# Editing a nanobody against a ferredoxin

The target, a ferredoxin from Candidatus Collierbacteria: MSDPRLKRKFIVSIDPERCIGCGSCESISELIFKLNEKGVAEVRSQDGDDEDKLLAAQSCPTNAIKVVDLETGEVQWPKVKIQKGGEEGEE

The starting binder, a 126-residue nanobody: QVQLVESGGGLVQPGGSLRLSCAASGSSSSYTVRGWYRQAPGKQRELVAHIFDSGGTNYADSVKGRFTISRDNAKNTVYLQMNSLKPEDTAVYYCNEISYSNYFSYDDDGLLYYSWGQGTQVTVSS

The predicted pose of the binder on its target:
Amino acid sequence: MSDPRLKRKFIVSIDPERCIGCGSCESISELIFKLNEKGVAEVRSQDGDDEDKLLAAQSCPTNAIKVVDLETGEVQWPKVKIQKGGEEGEE
Amino acid sequence: QVQLVESGGGLVQPGGSLRLSCAASGSSSSYTVRGWYRQAPGKQRELVAHIFDSGGTNYADSVKGRFTISRDNAKNTVYLQMNSLKPEDTAVYYCNEISYSNYFSYDDDGLLYYSWGQGTQVTVSS
Repeated sequence: MSDPRLKRKFIVSIDPERCIGCGSCESISELIFKLNEKGVAEVRSQDGDDEDKLLAAQSCPTNAIKVVDLETGEVQWPKVKIQKGGEEGEE
Repeated sequence: QVQLVESGGGLVQPGGSLRLSCAASGSSSSYTVRGWYRQAPGKQRELVAHIFDSGGTNYADSVKGRFTISRDNAKNTVYLQMNSLKPEDTAVYYCNEISYSNYFSYDDDGLLYYSWGQGTQVTVSS
């Protein structure tokens, strides 16, 4: 049987208003994340490992990183509900 | 809004090659992932390959080393080069486009938007 995660791909997005610039995401993967000149994280590329995307989101102290399954639109992180239009597919 | 048209399918012998094309027309968002999926009779649709705006690619294990996804941004077209074709590659191949944003907010959640082509048949048979 194939590994189920071989058929998954995630998209990360960042809430720049929540990001405090801790740098953990960039340390986890400089391929995916970079701090800009204002000290706010930006997505540099989506083509990195899904595990790094999840680890970065889980390590973010302000939940400024959202991880979504590309095929289904289901939010993989954060686990805590985002109120009032925080997730894809709310409608 | 975005219209996707696949072409290049057909009948081919085992070991042969085909190149699929997926031309996009209409408006597109700032960031996209273009991809190919396939569905064989009686099977669930499965991912074949993705290509990101950055050029990064992802392949299903069953096609690695045989298939190559590429894009021509000037023509707004994505290709799937299929080499060393096997009977188990027989399926309808669909291209898609997923529009996404690299940012979100809790006041205005970024949405993923999905567009699909109509499919093109690939048959690998002796």

The site spans target strands around I11–I14, V43 and I65–V68, with neighbouring loops carrying R8, Q46 and L70. The binder meets it mostly through CDR3, helped by CDR1 and CDR2. Numbering is sequential along each chain and follows no antibody scheme.

All structures and binding changes here are computed predictions, with nothing measured in the lab. Each mutant is built on and compared with the working design, the best so far.

## 1. L112A

Binder L112, in CDR3, rests against target V68. Does L112A impair binding?

Yes, predicted binding is impaired, and the edit is dropped. Alanine makes no lasting contact. New contacts elsewhere, with target R8, L70 and E71, apparently cannot replace leucine's hydrophobic packing.

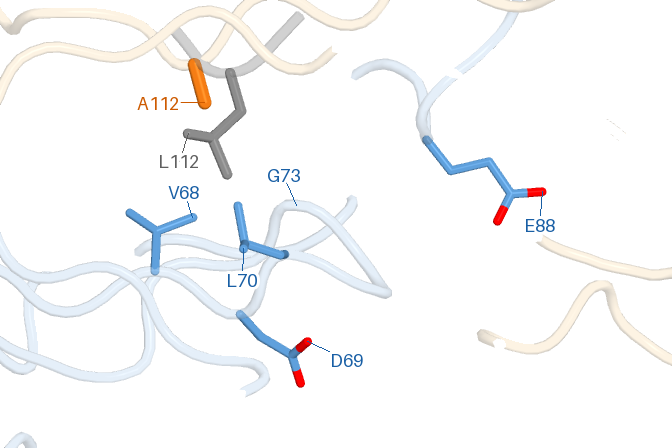
L112A near target V68 and L70, with the old side chain gray, the new one orange and target residues blue. These views use one predicted model apiece and draw its polar contacts as dashes; some don't hold up in repeat predictions, and the text doesn't count them.

## 2. Y100W/D109L

In CDR3, binder Y100 lies against target I11 and Q46, while binder D109 grazes target K66. Is binding impaired by Y100W/D109L?

Yes, in the prediction it is, and neither edit stays. The complex cannot be modelled reliably. Tryptophan may be too bulky, but the two effects cannot be separated.

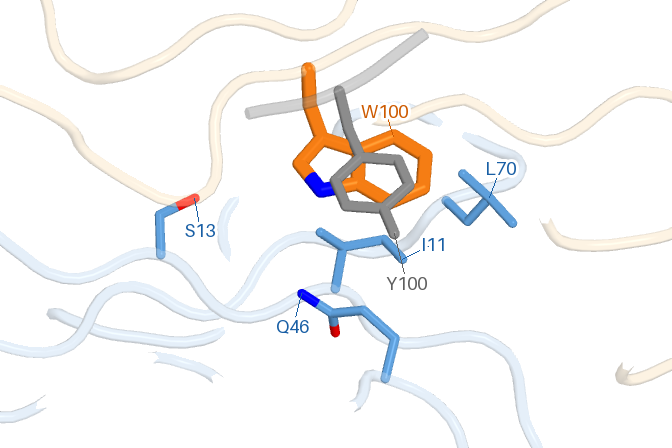
Y100W beside target I11, S13, Q46 and L70.

## 3. Y100D

What is the effect of Y100D, which replaces the binder ring lying on target I11 and Q46?

Very unfavourable: predicted binding suffers greatly, so tyrosine stays. The binder's placement becomes uncertain. A short, charged side chain probably cannot cover the surface that the ring does.

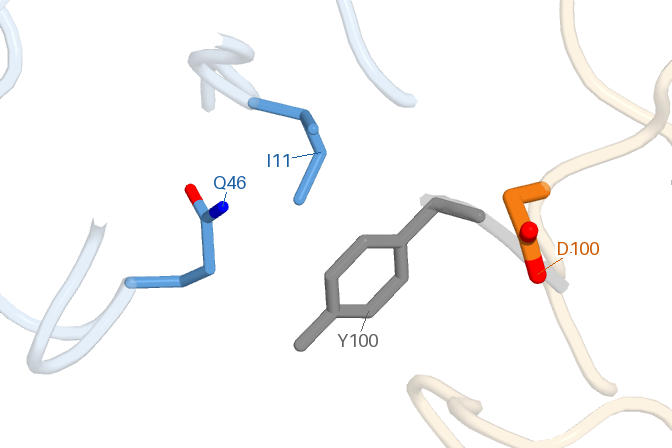
Y100D, laid onto the earlier design's pose, with target I11 and Q46.

## 4. N58W/Y100K

Binder N58, in CDR2, brushes target R8, and binder Y100 covers target I11 and Q46. Does N58W/Y100K impair binding?

Yes, modelled binding is severely impaired, and both edits are discarded. No dependable arrangement emerges. Losing the tyrosine could suffice, as mutant 3 suggests, though the tryptophan's share is unknown.

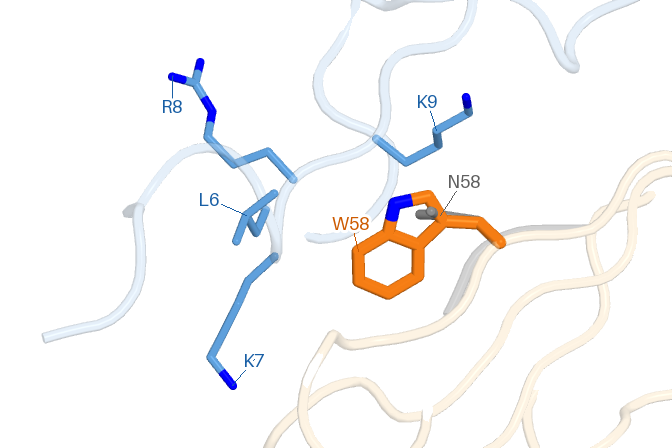
N58W, laid onto the earlier design's pose, with target L6 through K9.

## 5. L112S

Is binding impaired by L112S, which puts a small polar residue where the binder's leucine meets target V68?

Yes, it is predicted to weaken, so leucine remains. Serine, like alanine, keeps no steady hold on the target, suggesting that this position needs nonpolar reach.

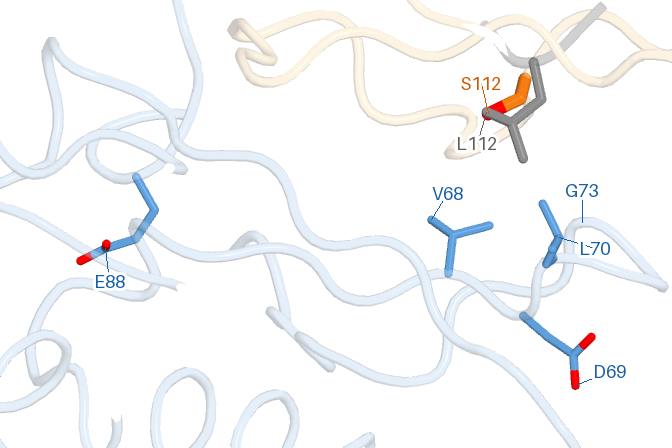
L112S near target V68, D69 and L70.

## 6. N102D

Binder N102, in CDR3, pairs backbones with target I14, touches target V43 and hydrogen-bonds to target Q46. How does N102D affect binding?

Unfavourably: computed binding suffers, and the edit is left out. The modelled complex is too uncertain to show contacts. Aspartate keeps the shape but trades a hydrogen-bond donor for a charge, which may be costly to bury.

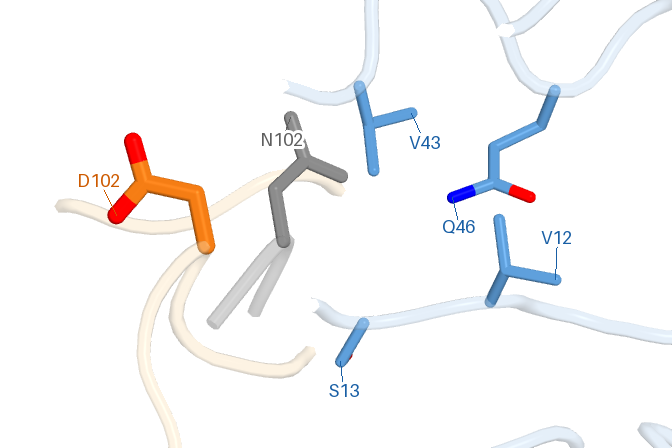
N102D among target V12, S13, V43 and Q46.

## 7. Y114N

Binder Y114, in CDR3, hydrogen-bonds to the backbone of target L70. Does Y114N impair binding?

Yes, predicted binding falls sharply, and tyrosine is retained. The binder has no well-defined position. Asparagine can form hydrogen bonds but is probably too short to make this one.

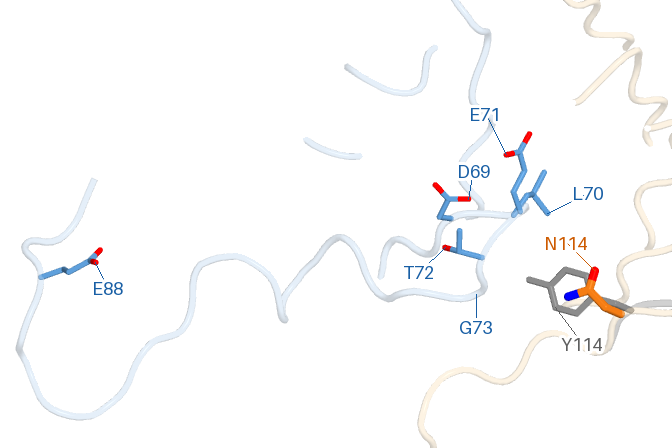
Y114N beside target D69 through G73.

## 8. D53S

Binder D53, in CDR2, has no lasting target contact. Is binding impaired by D53S?

Not at all; predicted binding is enhanced, and D53S joins the working design. Serine makes no steady contact either, but the backbone of binder L47 now hydrogen-bonds to target E71, and binder N58 settles against target R8. Removing a negative charge from a loop near target D47 may help, though the contacts offer no direct explanation.

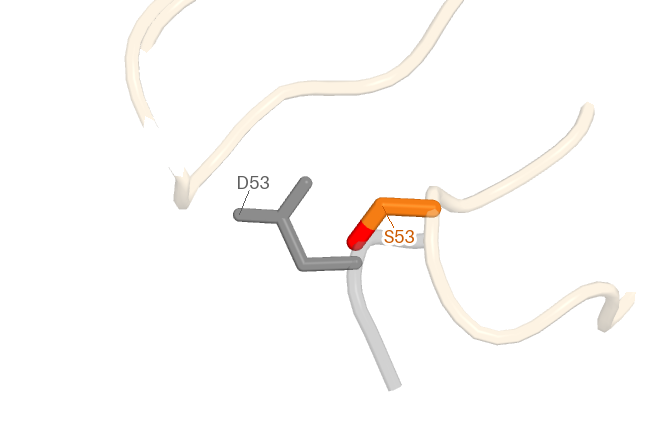
D53S, with no target residue close enough to draw.

## 9. F52A/D108G

Binder F52, in CDR2, nestles among target R8, I11, Q46 and L70; binder D108, in CDR3, has no regular partner. What does F52A/D108G do to binding?

The predicted effect is strongly unfavourable, and both edits are dropped. No trustworthy placement results. Losing the ring is the likelier cause, although glycine could also loosen CDR3.

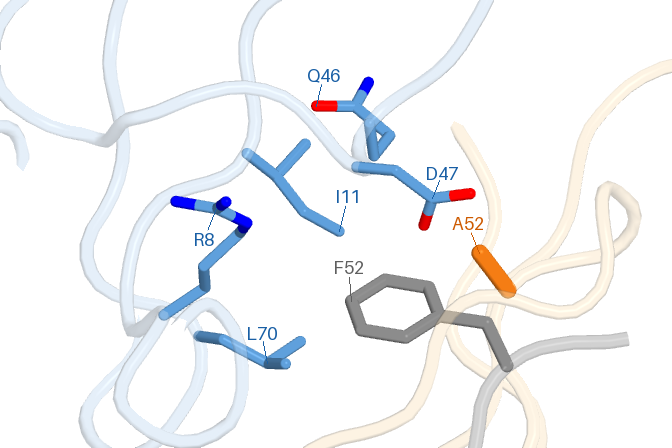
F52A among target R8, I11, Q46 and L70.

## 10. Y100L

Does Y100L, which swaps the binder's ring on target I11 and Q46 for a branched hydrocarbon, impair binding?

Yes, computed binding is greatly impaired, so tyrosine stays. The interface cannot be placed with confidence. Hydrophobicity alone seems insufficient; tyrosine's flat shape, and perhaps its hydroxyl, may matter.

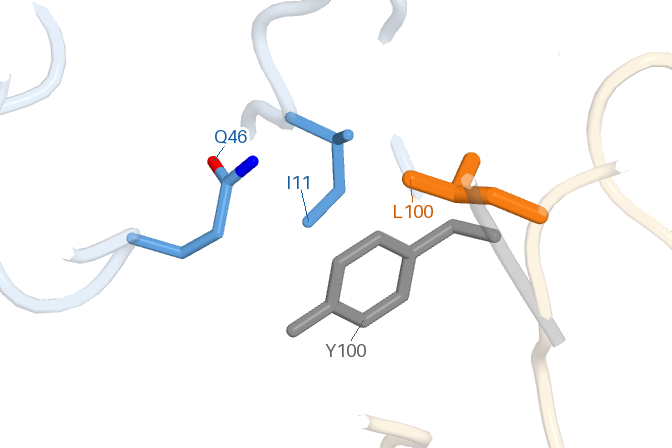
Y100L, laid onto the earlier design's pose, with target I11 and Q46.

## 11. S101T

Binder S101, in CDR3, lightly touches target V12 and S13. Is binding impaired by S101T?

Yes, modelled binding weakens, and serine is kept. Threonine only skims target I11, V12 and S13, which does not explain the loss. Its branching might disturb the loop between binder Y100 and N102.

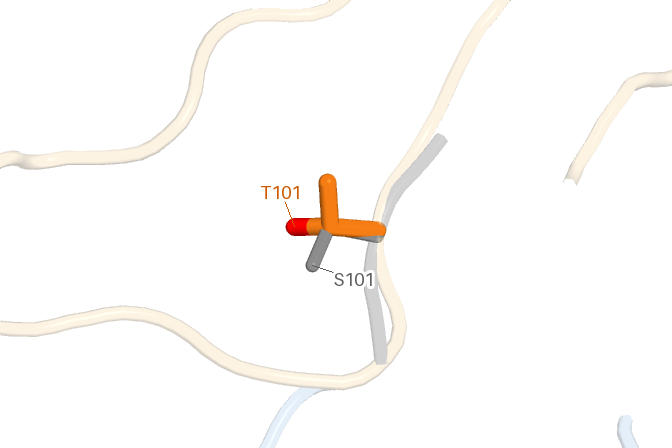
S101T, with no target residue near enough to draw.

## 12. N102D

Binder N102 still meets target I14, V43 and Q46. With D53S now present, how does N102D affect binding?

Very unfavourably: predicted binding suffers heavily, and asparagine stays. Aspartate keeps the same local contacts. Binder L47 loses target E71, while binder N58, S101 and Y114 gain contacts with target K7, S13 and L70, respectively. These shifts give no clear explanation, but a penalty for burying charge would fit both N102D mutants.

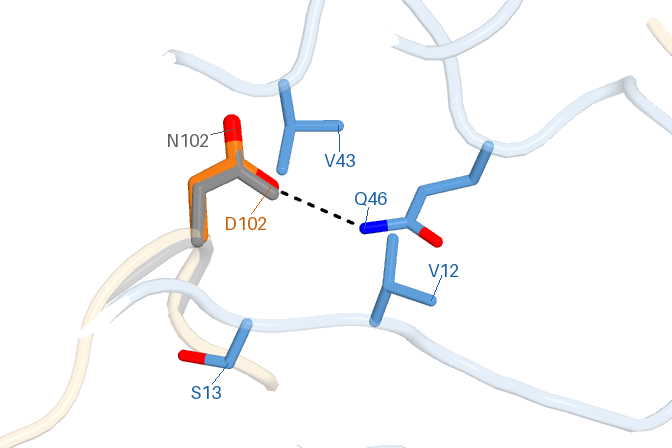
N102D with target V12, S13, V43 and Q46.

## 13. G56A

Binder G56, in CDR2, just reaches target D47. Does G56A impair binding?

No, it improves predicted binding and enters the working design alongside D53S. Alanine sits against target R8 and D47. Its methyl group probably fills a small gap and may also steady the loop.

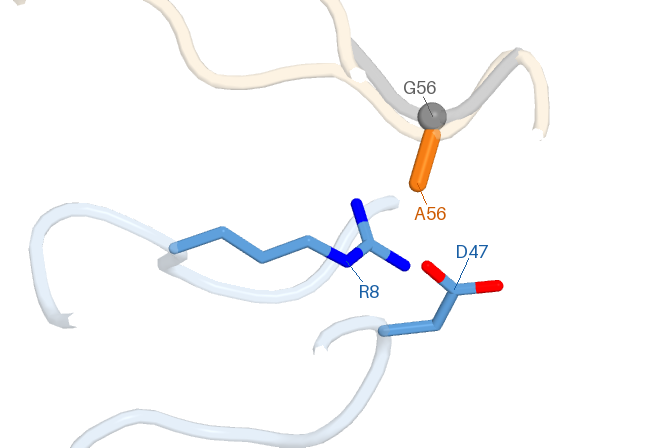
G56A beside target R8 and D47.

## 14. F52L/I98A

Binder F52 contacts target R8, I11, Q46 and L70, and binder I98, in CDR3, also leans on target L70. Is binding impaired by F52L/I98A?

Yes, severely in the prediction, and neither edit is kept. The complex has no reliable geometry. Both edits trim side chains around target L70, plausibly weakening a hydrophobic cluster, but neither can be blamed alone.

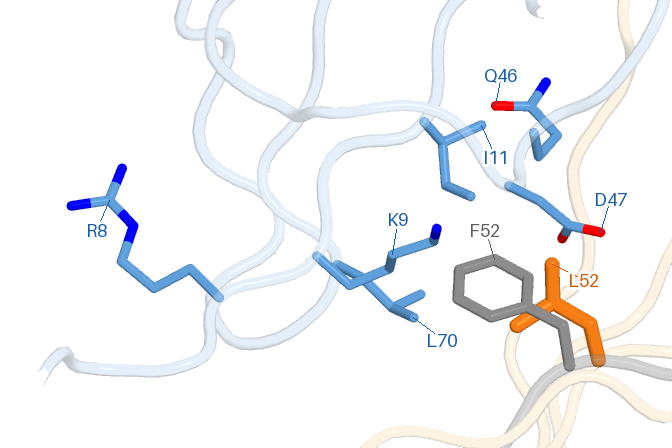
F52L among target R8, I11, Q46 and L70.

## 15. F52G

What is the effect of F52G, which removes the binder side chain between target R8, I11, Q46 and L70?

Strongly unfavourable: expected binding drops steeply, so phenylalanine remains. The binder's position is again uncertain. This single edit points to a need for the ring, consistent with mutants 9 and 14, though glycine's flexibility may contribute.

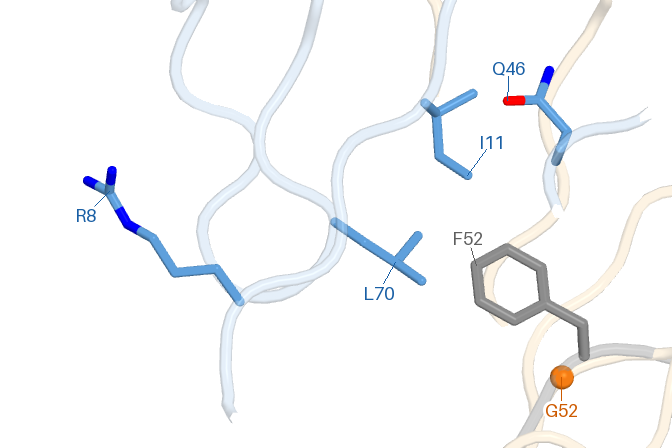
F52G with target R8, I11, Q46 and L70.

## 16. Y59W

Binder Y59, in CDR2, makes no persistent target contact. Does Y59W impair binding?

No; predicted binding is left about the same, and the edit is not adopted. Tryptophan also finds no steady partner. A hydrogen bond from binder H50 to the backbone of target R8 disappears at little apparent cost.

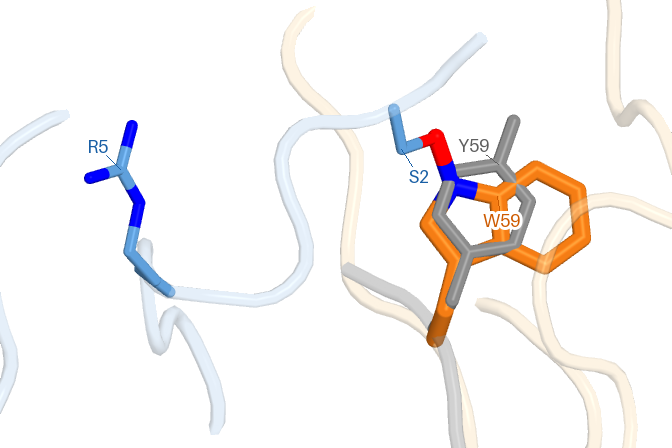
Y59W near target S2 and R5.

## 17. Y59Q

Is binding impaired by Y59Q, which replaces the same unengaged binder tyrosine with a polar amide?

No, it is essentially preserved in the prediction, and the working design is unchanged. Glutamine makes no lasting contact either, so this position probably lies outside the interface.

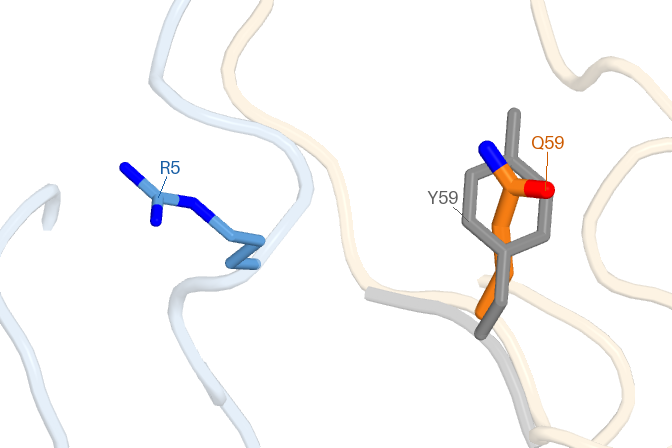
Y59Q near target R5.

## 18. D107E/L111G

Binder D107 and L111, both in CDR3, lack steady target contacts. How does D107E/L111G affect binding?

Favourably: computed binding improves, and both edits are carried forward. Binder E107 brushes target Q83, and binder G111 brushes target K66. Nearby, binder D109 gains a salt bridge to target K66, and binder Y106 rests on target D15. The loop may settle into a better fit, but neither edit can take sole credit.

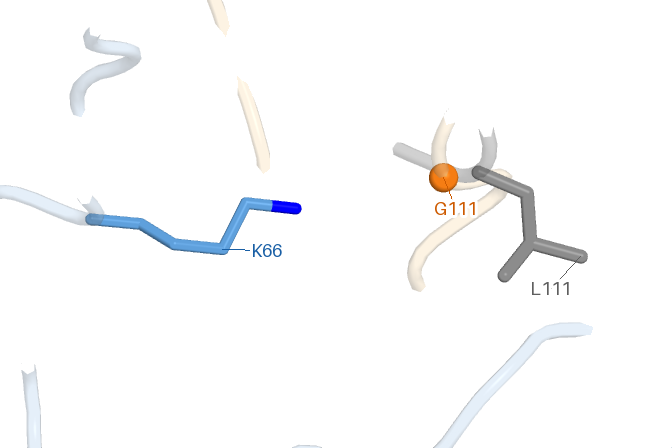
L111G beside target K66.

## 19. F104H

Binder F104, in CDR3, lies against target S13–D15, A64–K66 and I82, and pairs backbones with target I14. Does F104H impair binding?

Yes, predicted binding is impaired, and phenylalanine stays. Histidine keeps the backbone pairing and hydrogen-bonds to target S13, but loses target A64, I65 and I82. Binder Y106 gives up contacts with target D15 and N63, while the backbone of binder D109 gains a hydrogen bond to target K66. The new polar bonds apparently do not repay the lost packing.

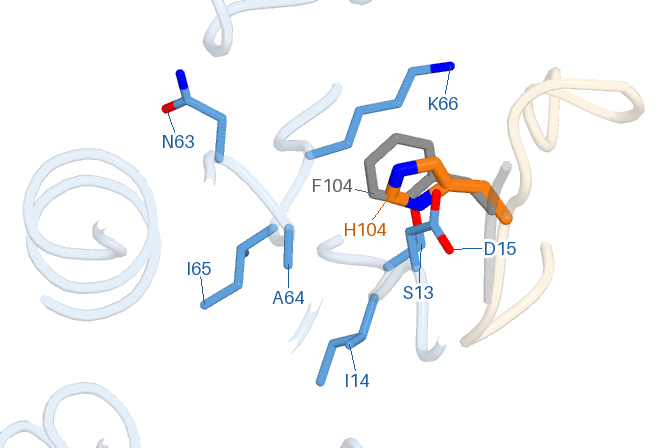
F104H among target S13 through D15 and N63 through K66.

## What does this target want from a binder?

The best design carries D53S/G56A/D107E/L111G. It is predicted to bind far better than the start, with a confidently modelled interface.

Its sequence: QVQLVESGGGLVQPGGSLRLSCAASGSSSSYTVRGWYRQAPGKQRELVAHIFSSGATNYADSVKGRFTISRDNAKNTVYLQMNSLKPEDTAVYYCNEISYSNYFSYEDDGGLYYSWGQGTQVTVSS

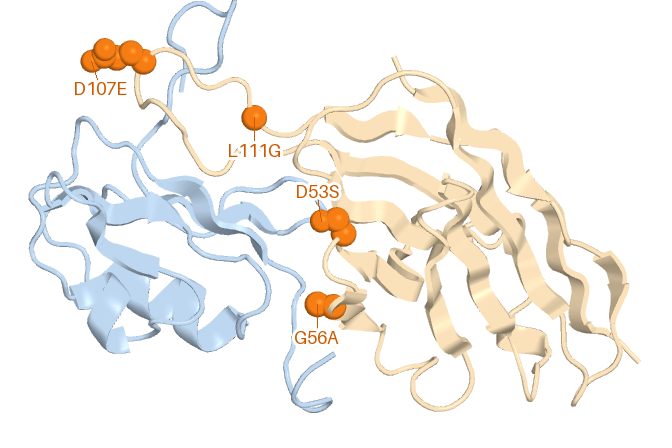
The whole final complex, with the target pale blue, the binder pale orange and side chains that differ from the start as orange spheres.

The predictions favor an aromatic core: binder F52 and Y100 over target I11 and Q46, and binder F104 across target S13–D15 and A64–K66. Around it, they favor a long nonpolar side chain at binder 112 for target V68, and tyrosine at binder 114 to reach the backbone of target L70. Binder N102 and F104 pair backbones with target I14, and neutral asparagine is preferred to aspartate at 102.

At the binder's edges, the predictions favor serine at 53, alanine at 56, and E107 with G111, a pair accompanied by a salt bridge to target K66. Binder position 59 tolerates both replacements tried.

The binder changes they disfavor are shrinking or replacing the core rings, shortening L112 or Y114, adding charge at 100 or 102, and branching at 101. Every predicted gain comes from editing positions that had little or no target contact while leaving the core intact.